User: The target is a bacterial serine/threonine protein kinase.

Target sequence: MAETPWRPSEGWEAISRPPANLEEMAHESQLKFELRFYAAILQRYPDYVDVLRLMSQLLTQVGRYPEALEVDLRLVRLRPQDAVAHYNLACTYARLHKTDSAIRALRRAIELGYRDYRYIKQDRDLDSIRDDPRYRELMQQLESGNV

Starting binder: MARRRRRRRRRSREDDELARRLKRKIEKEIDEREKEVERLEKEKGDSESIKYLRRQIKYYKKLLKKIFGV

This is the structural model for those sequences.
């Protein structure tokens, strides 16, 4: 029953689709190397924030949102005053369609100083919550400058 | 996903020490592969292996830049 010694866990195999062209092949190969490398670093240094941020970004980029959520929650625990960490957590919750949690994390990011409302309005990660009245309320407060 | 906003360095004493240890480890991986490429080129070794190793070297150098900003 031995697999190749460097196969990732079963979840990793589910995202290794063949690339559509040569340029995507090179890009996906680099993404696979990065994922493996960050995972190895975090296995040895599980609280290394710089790499946790890179892993969160990579997992989001490849659509592995439940794993990105685990990393984002760790980042918020390690850096509870980091507005960007709370914003990324909100994005991951929104991608998972966890609307209540996404709104709470977004509100917290704004309270901590994440006030780039133009970027927030355009961030497609938040598409699932844009029709929520609480989202609209937050955006109105941020646009008008009322805290 | 937010763009990384750089307002402040993340330089704690603990993070700096960990970063140095990790950087040396990555540099060692690069050096070992560069030496293996030199060995294979000198011995007229497998050209496919040389290409693979050079790709790994480039990958590790990009990681150094992403993680440490070098």
């Amino acid at each position: 029953m031995a697999e190749t010694p460097w196969r990732p866990s079963e979840g990793w195999e589910a995202i290794s689709r063949p690339p559509a062209n040569l340029e995507e092949m090179a890009h996906e190969s680099q993404l696979k190397f990065e994922l493996r490398f960050y995972a190895a670093i975090l296995q040895r240094y599980p609280d290394y924030v710089d790499v946790l941020r890179l892993m969160s970004q990579l997992l989001t980029q490849v659509g592995r949102y439940p794993e990105a959520l685990e990393v984002d929650l760790r980042l918020v625990r390690l850096r509870p005053q980091d507005a960007v960490a709370h914003y990324n957590l909100a994005c991951t919750y929104a991608r998972l369609h966890k609307t209540d949690s996404a709104i709470r994390a977004l509100r917290r990011a704004i309270e901590l100083g994440y006030r780039d409302y133009r970027y927030i309005k355009q961030d497609r990660d938040l598409d699932s919550i844009r029709d929520d009245p609480r989202y609209r309320e937050l955006m109105q407060q941020l646009e008008s400058g009322n805290v | 996903m937010a763009r990384r906003r750089r307002r402040r360095r993340r330089r704690s004493r603990e993070d700096d020490e960990l970063a140095r240890r990790l950087k040396r480890k990555i540099e060692k991986e690069i050096d070992e592969r560069e030496k293996e490429v030199e060995r294979l080129e000198k011995e007229k070794g497998d050209s496919e292996s040389i290409k693979y190793l050079r790709r790994q070297i480039k990958y590790y150098k990009k990681l150094l830049k992403k993680i440490f900003g070098v």

All structures and binding outcomes here are computed predictions, not measurements.

What do R3K and Q56Y do together?

Advisor: They are predicted to improve binding greatly. In the binder's second helix, Gln56 has no stable contact, whereas Tyr56 hydrogen-bonds to target Glu28 and lies against Phe33, a mixed surface suited to a ring bearing a hydroxyl. Binder Tyr52 and Arg55 also gain contacts around target Ala26. In the binder's opening loop, Lys3 loses arginine's contact with target Tyr119. Tyr56 seems the likelier cause, but neither swap is tested alone. Both enter the current lead.

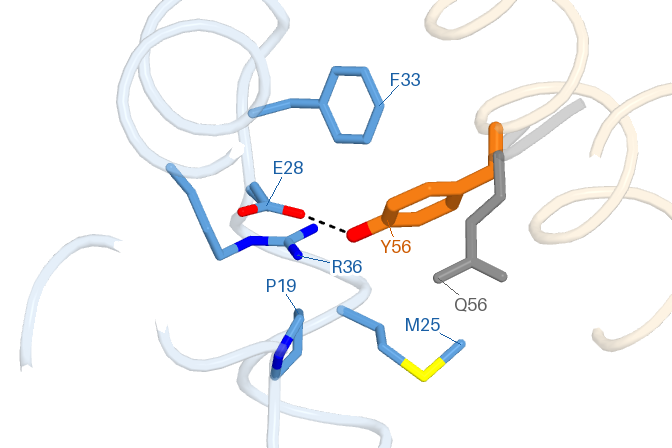
Q56Y, with the old side chain gray, the new one orange, and target residues including Glu28 and Phe33 blue. Throughout, dashed lines are the polar contacts of just the one model drawn; some don't hold up in repeat predictions, and the text doesn't count them.

User: What about E48L?

Advisor: Predicted binding is stronger, and the swap is kept. Glu48, in the binder's second helix, has no steady partner, while Leu48 rests against target Leu22 and Ala26. These nonpolar residues probably suit a hydrocarbon better than a charge. Binder Lys51 also gains contact with target Ala26 and a hydrogen bond to His27.

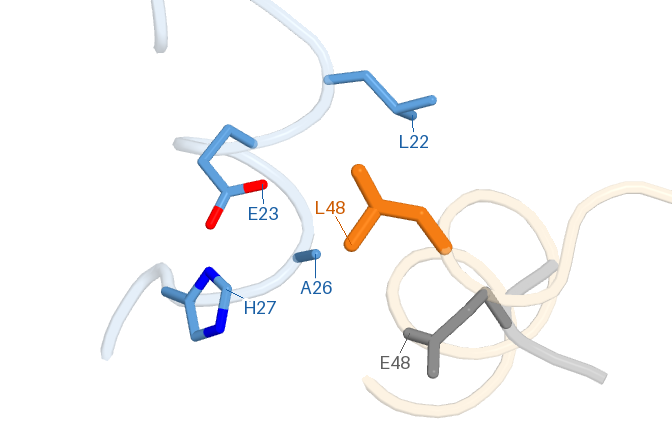
E48L beside target Leu22, Glu23, Ala26 and His27.

User: And L22S in the binder?

Advisor: This is predicted to impair binding severely, so it is dropped. On the binder's first helix, Leu22 sits against target Phe37 and Ile41. Serine loses both and only grazes Tyr48, probably being too small and polar for this hydrophobic patch. Binder Leu48 and Lys51 lose contacts too.

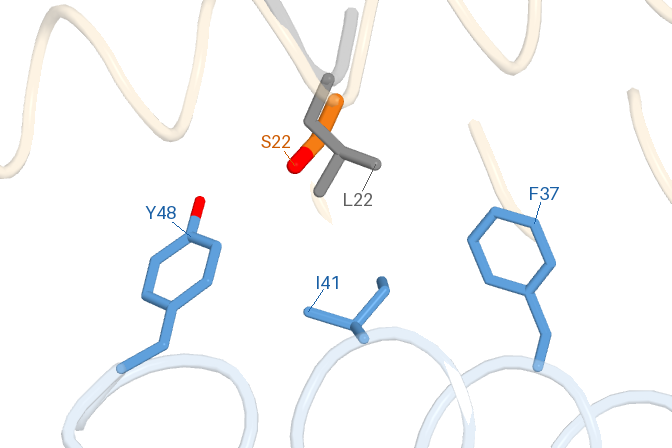
L22S with target Phe37, Ile41 and Tyr48.

User: How does L22I compare with the current lead?

Advisor: Predicted binding is about the same. Isoleucine holds on to target Phe37 and Ile41 and adds Tyr48, although binder Leu48 loses its packing. A bulky nonpolar side chain seems to be what matters here, with some freedom in shape. The binder keeps Leu22.

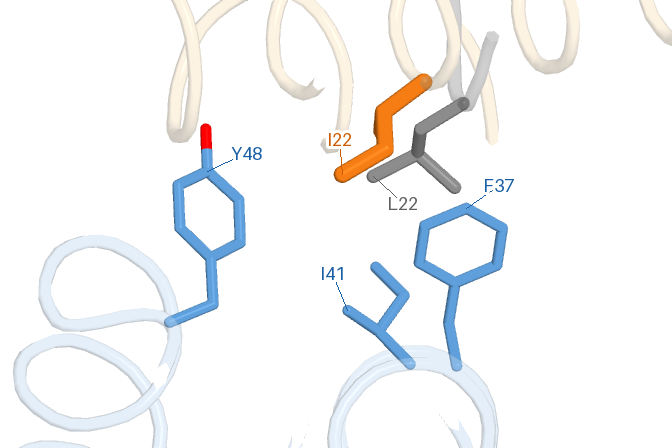
L22I with target Phe37, Ile41 and Tyr48.

User: What happens with L18I plus R55N?

Advisor: The pair is predicted to improve binding and joins the current lead. On the binder's first helix, Ile18 meets target Tyr45 and Tyr48 just as leucine does. On the second, Asn55 keeps arginine's hydrogen bond to the backbone of target Ala26, but gives up the one to Glu28 and the packing against Ala26 and His27. Binder Asp15 gains contact with target Tyr48. These contacts do not clearly explain the gain, and neither swap can take sole credit.

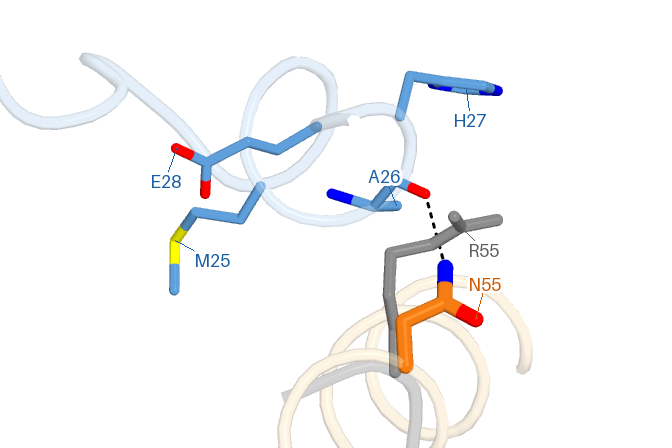
R55N near target Met25, Ala26, His27 and Glu28.

User: What does R4Y do?

Advisor: It leaves predicted binding essentially unchanged and is not kept. Arg4, in the binder's loop, has no lasting contact, while tyrosine reaches target Arg53, Leu75, Val84 and Ala85. Binder Lys3 meanwhile loses target Tyr119, which may offset the new packing.

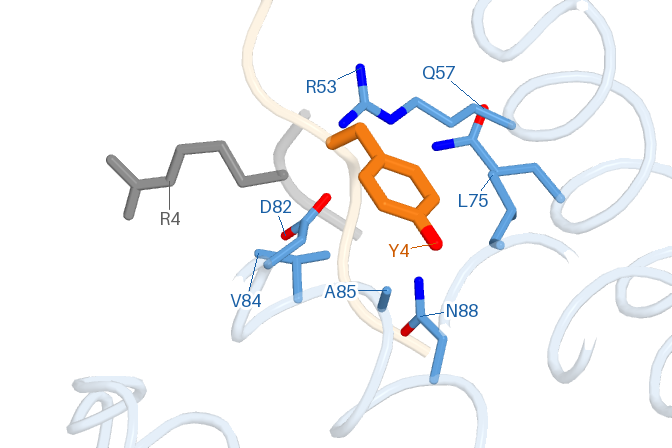
R4Y among target Arg53, Leu75, Val84 and Ala85.

User: And K25E?

Advisor: Predicted binding holds level, so the binder retains Lys25. This first-helix position goes from no regular partner to a salt bridge with target Arg44, while binder Leu22 shifts from target Phe37 toward Tyr45 and Tyr48. Exposed salt bridges often add little because water competes for both charges, which may apply here.

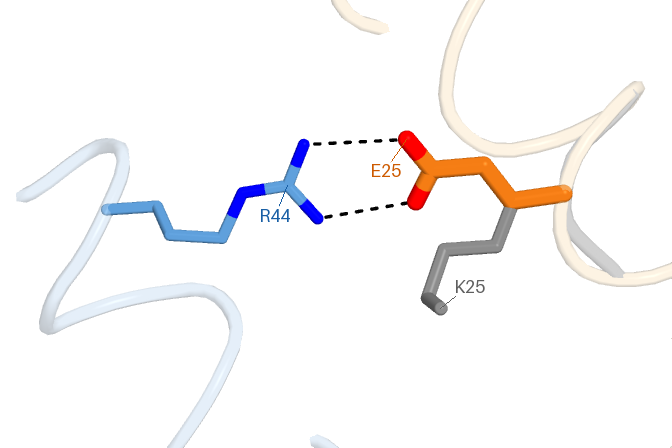
K25E beside target Arg44.

User: Suppose R4Y comes with S12T?

Advisor: No real change in binding is predicted, and neither swap stays. Binder Tyr4 touches target Arg53, Val84 and Ala85, and the contact with target Tyr119 again disappears. Loop position 12 does not engage the target as serine or threonine.

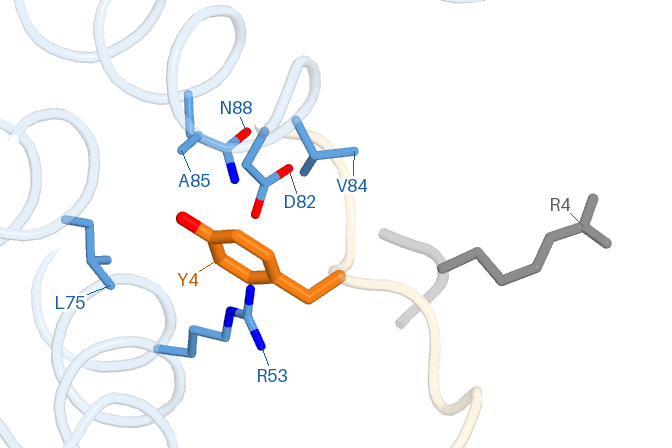
R4Y near target Arg53, Val84 and Ala85.

User: What about R4Y with S49W?

Advisor: Predicted binding is weaker, so the current lead stands. Ser49, on the binder's second helix, only brushes target Leu22, whereas tryptophan presses against it and Met25. Binder Tyr52 loses target Leu22, and binder Tyr56 loses its hydrogen bond to target Glu28. The loop behaves much as before. Since R4Y alone is neutral, suspicion falls on the tryptophan.

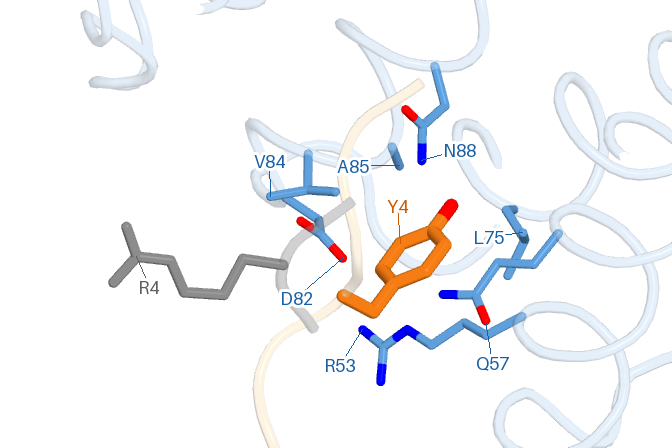
R4Y with target Arg53, Gln57, Val84 and Ala85.

User: And R4Y with E32I?

Advisor: This step makes little difference to predicted binding and is set aside. Position 32, on the binder's first helix, finds no consistent partner either way. Binder Tyr4 lies against target Arg53, Asp82, Val84 and Ala85, while binder Lys3 again lets go of target Tyr119.

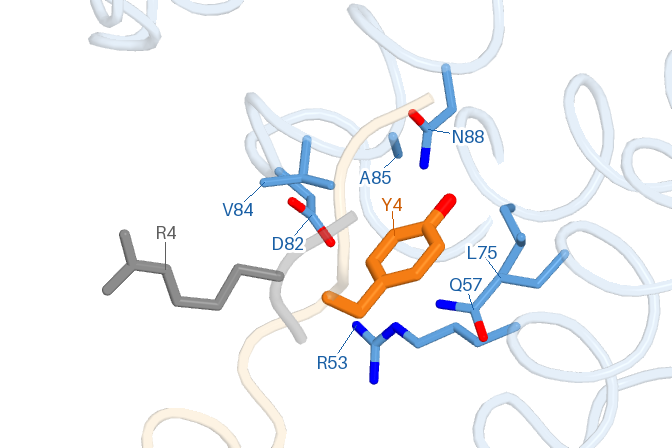
R4Y beside target Arg53, Asp82, Val84 and Ala85.

User: What does S49W do alone?

Advisor: It is predicted to impair binding and is rejected. Tryptophan again covers target Leu22 and Met25, and binder Tyr52 again loses target Leu22, suggesting that the large ring crowds its neighbour out. The hydrogen bond from binder Lys51 to target His27 also goes, as does binder Leu22's contact with target Phe37.

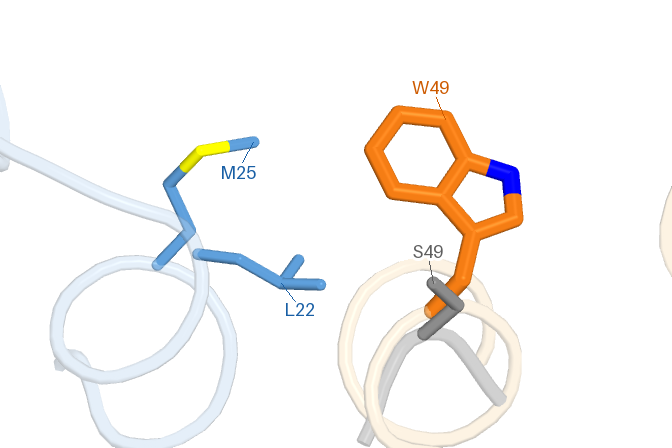
S49W with target Leu22 and Met25.

User: How about R4Y plus R5E?

Advisor: Binding is predicted to stay much the same, and neither is adopted. Binder Tyr4 gains its packing around target Arg53, Val84 and Ala85 as the target Tyr119 contact is lost. Loop position 5 makes no dependable contact with either charge.

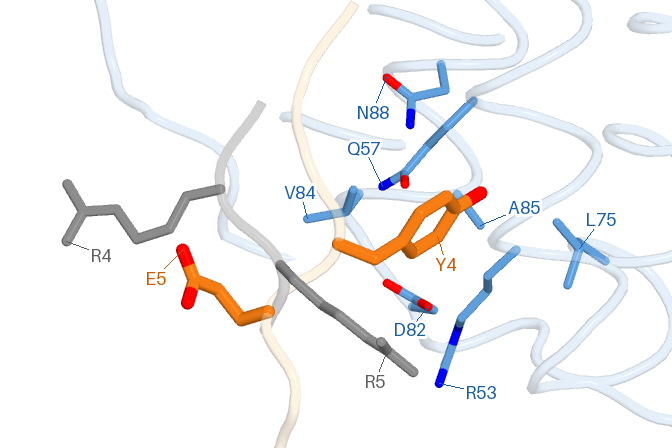
R4Y and R5E near target Arg53, Val84 and Ala85.

User: And R8K with R9Q?

Advisor: Predicted binding hardly moves, so both arginines remain in the binder's loop. Lys8 loses arginine's salt bridge to target Asp50, while Gln9 replaces a like-charge approach to target Arg53 with a hydrogen bond. The effects may cancel.

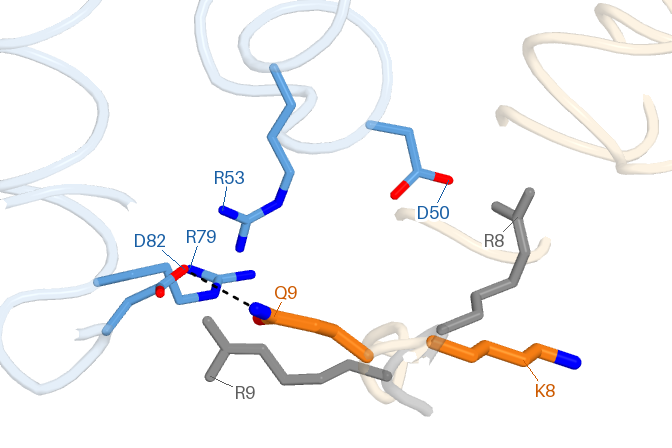
R8K and R9Q with target Asp50, Arg53, Arg79 and Asp82.

User: What about R5E by itself?

Advisor: It is roughly neutral for predicted binding and is not carried forward. Unlike the unengaged arginine, binder Glu5 forms a salt bridge with target Arg53. Fixing a flexible loop in place may cost about as much as that pairing returns.

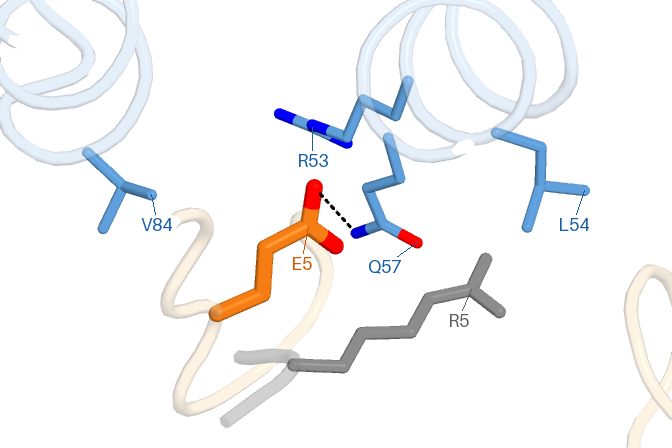
R5E beside target Arg53, Leu54, Gln57 and Val84.

User: What does L48V change?

Advisor: Predicted binding is comparable, and the binder keeps Leu48. The shorter valine still touches target Leu22 but no longer Glu23 or Ala26, and binder Lys51 loses its hydrogen bond to target His27. The earlier gain here may therefore owe more to replacing glutamate with a nonpolar group than to leucine's reach.

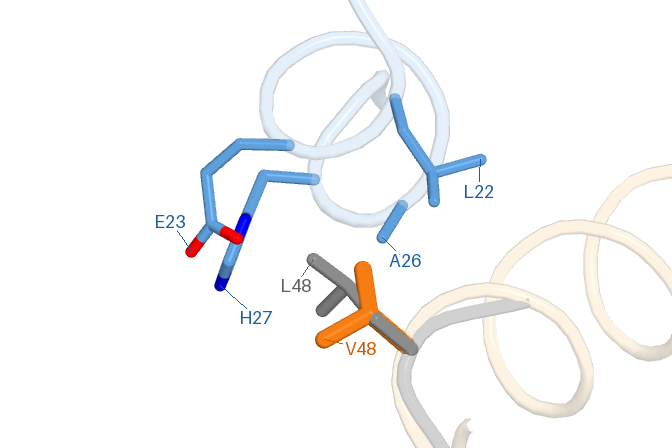
L48V near target Leu22, Glu23, Ala26 and His27.

User: And Y52F together with L63Q?

Advisor: Weaker binding is predicted, so both second-helix swaps are discarded. Binder Phe52 keeps target Ala26 but loses tyrosine's contacts with Leu22 and Met25. Binder Gln63 stays against target Phe33, Phe37 and Tyr38 and adds hydrogen bonds to Glu34 and Tyr38, yet a polar amide may suit that aromatic patch less than leucine does. Binder Leu22 and Leu48 also lose packing. Either swap could be responsible.

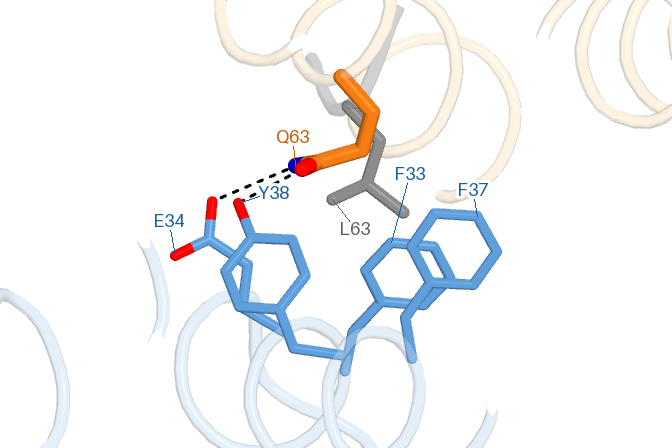
L63Q among target Phe33, Glu34, Phe37 and Tyr38.

User: Which design comes out best, and what does this target want?

Advisor: The best carries R3K, L18I, E48L, R55N and Q56Y, and its predicted binding is far stronger than the starting binder's.

Final sequence: MAKRRRRRRRRSREDDEIARRLKRKIEKEIDEREKEVERLEKEKGDSLSIKYLRNYIKYYKKLLKKIFGV

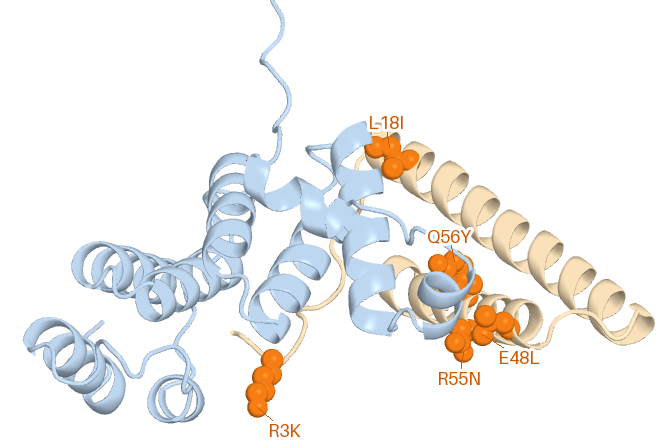
The final complex, with the target pale blue, the binder pale orange and the changed side chains as orange spheres.

The predictions favor nonpolar and aromatic packing from both helices. Binder Leu22, Ile26, Tyr59, Tyr60, Leu63 and Ile67 cover the target patch of Phe33, Phe37, Tyr38 and Ile41, while binder Ile18 meets target Tyr45 and Tyr48. Binder position 22 accepts leucine or isoleucine, and position 48 leucine or valine. Binder Tyr52 lies over target Leu22, Met25 and Ala26, and binder Tyr56 combines ring packing with hydrogen bonds to target Glu28 and Arg36. Binder Met1 and Ala2 also grip the target in the model, though no step tests them.

The predictions argue against a small polar residue at binder position 22, tryptophan at 49, and Y52F combined with L63Q. Extra loop packing and added salt bridges bring no clear predicted benefit.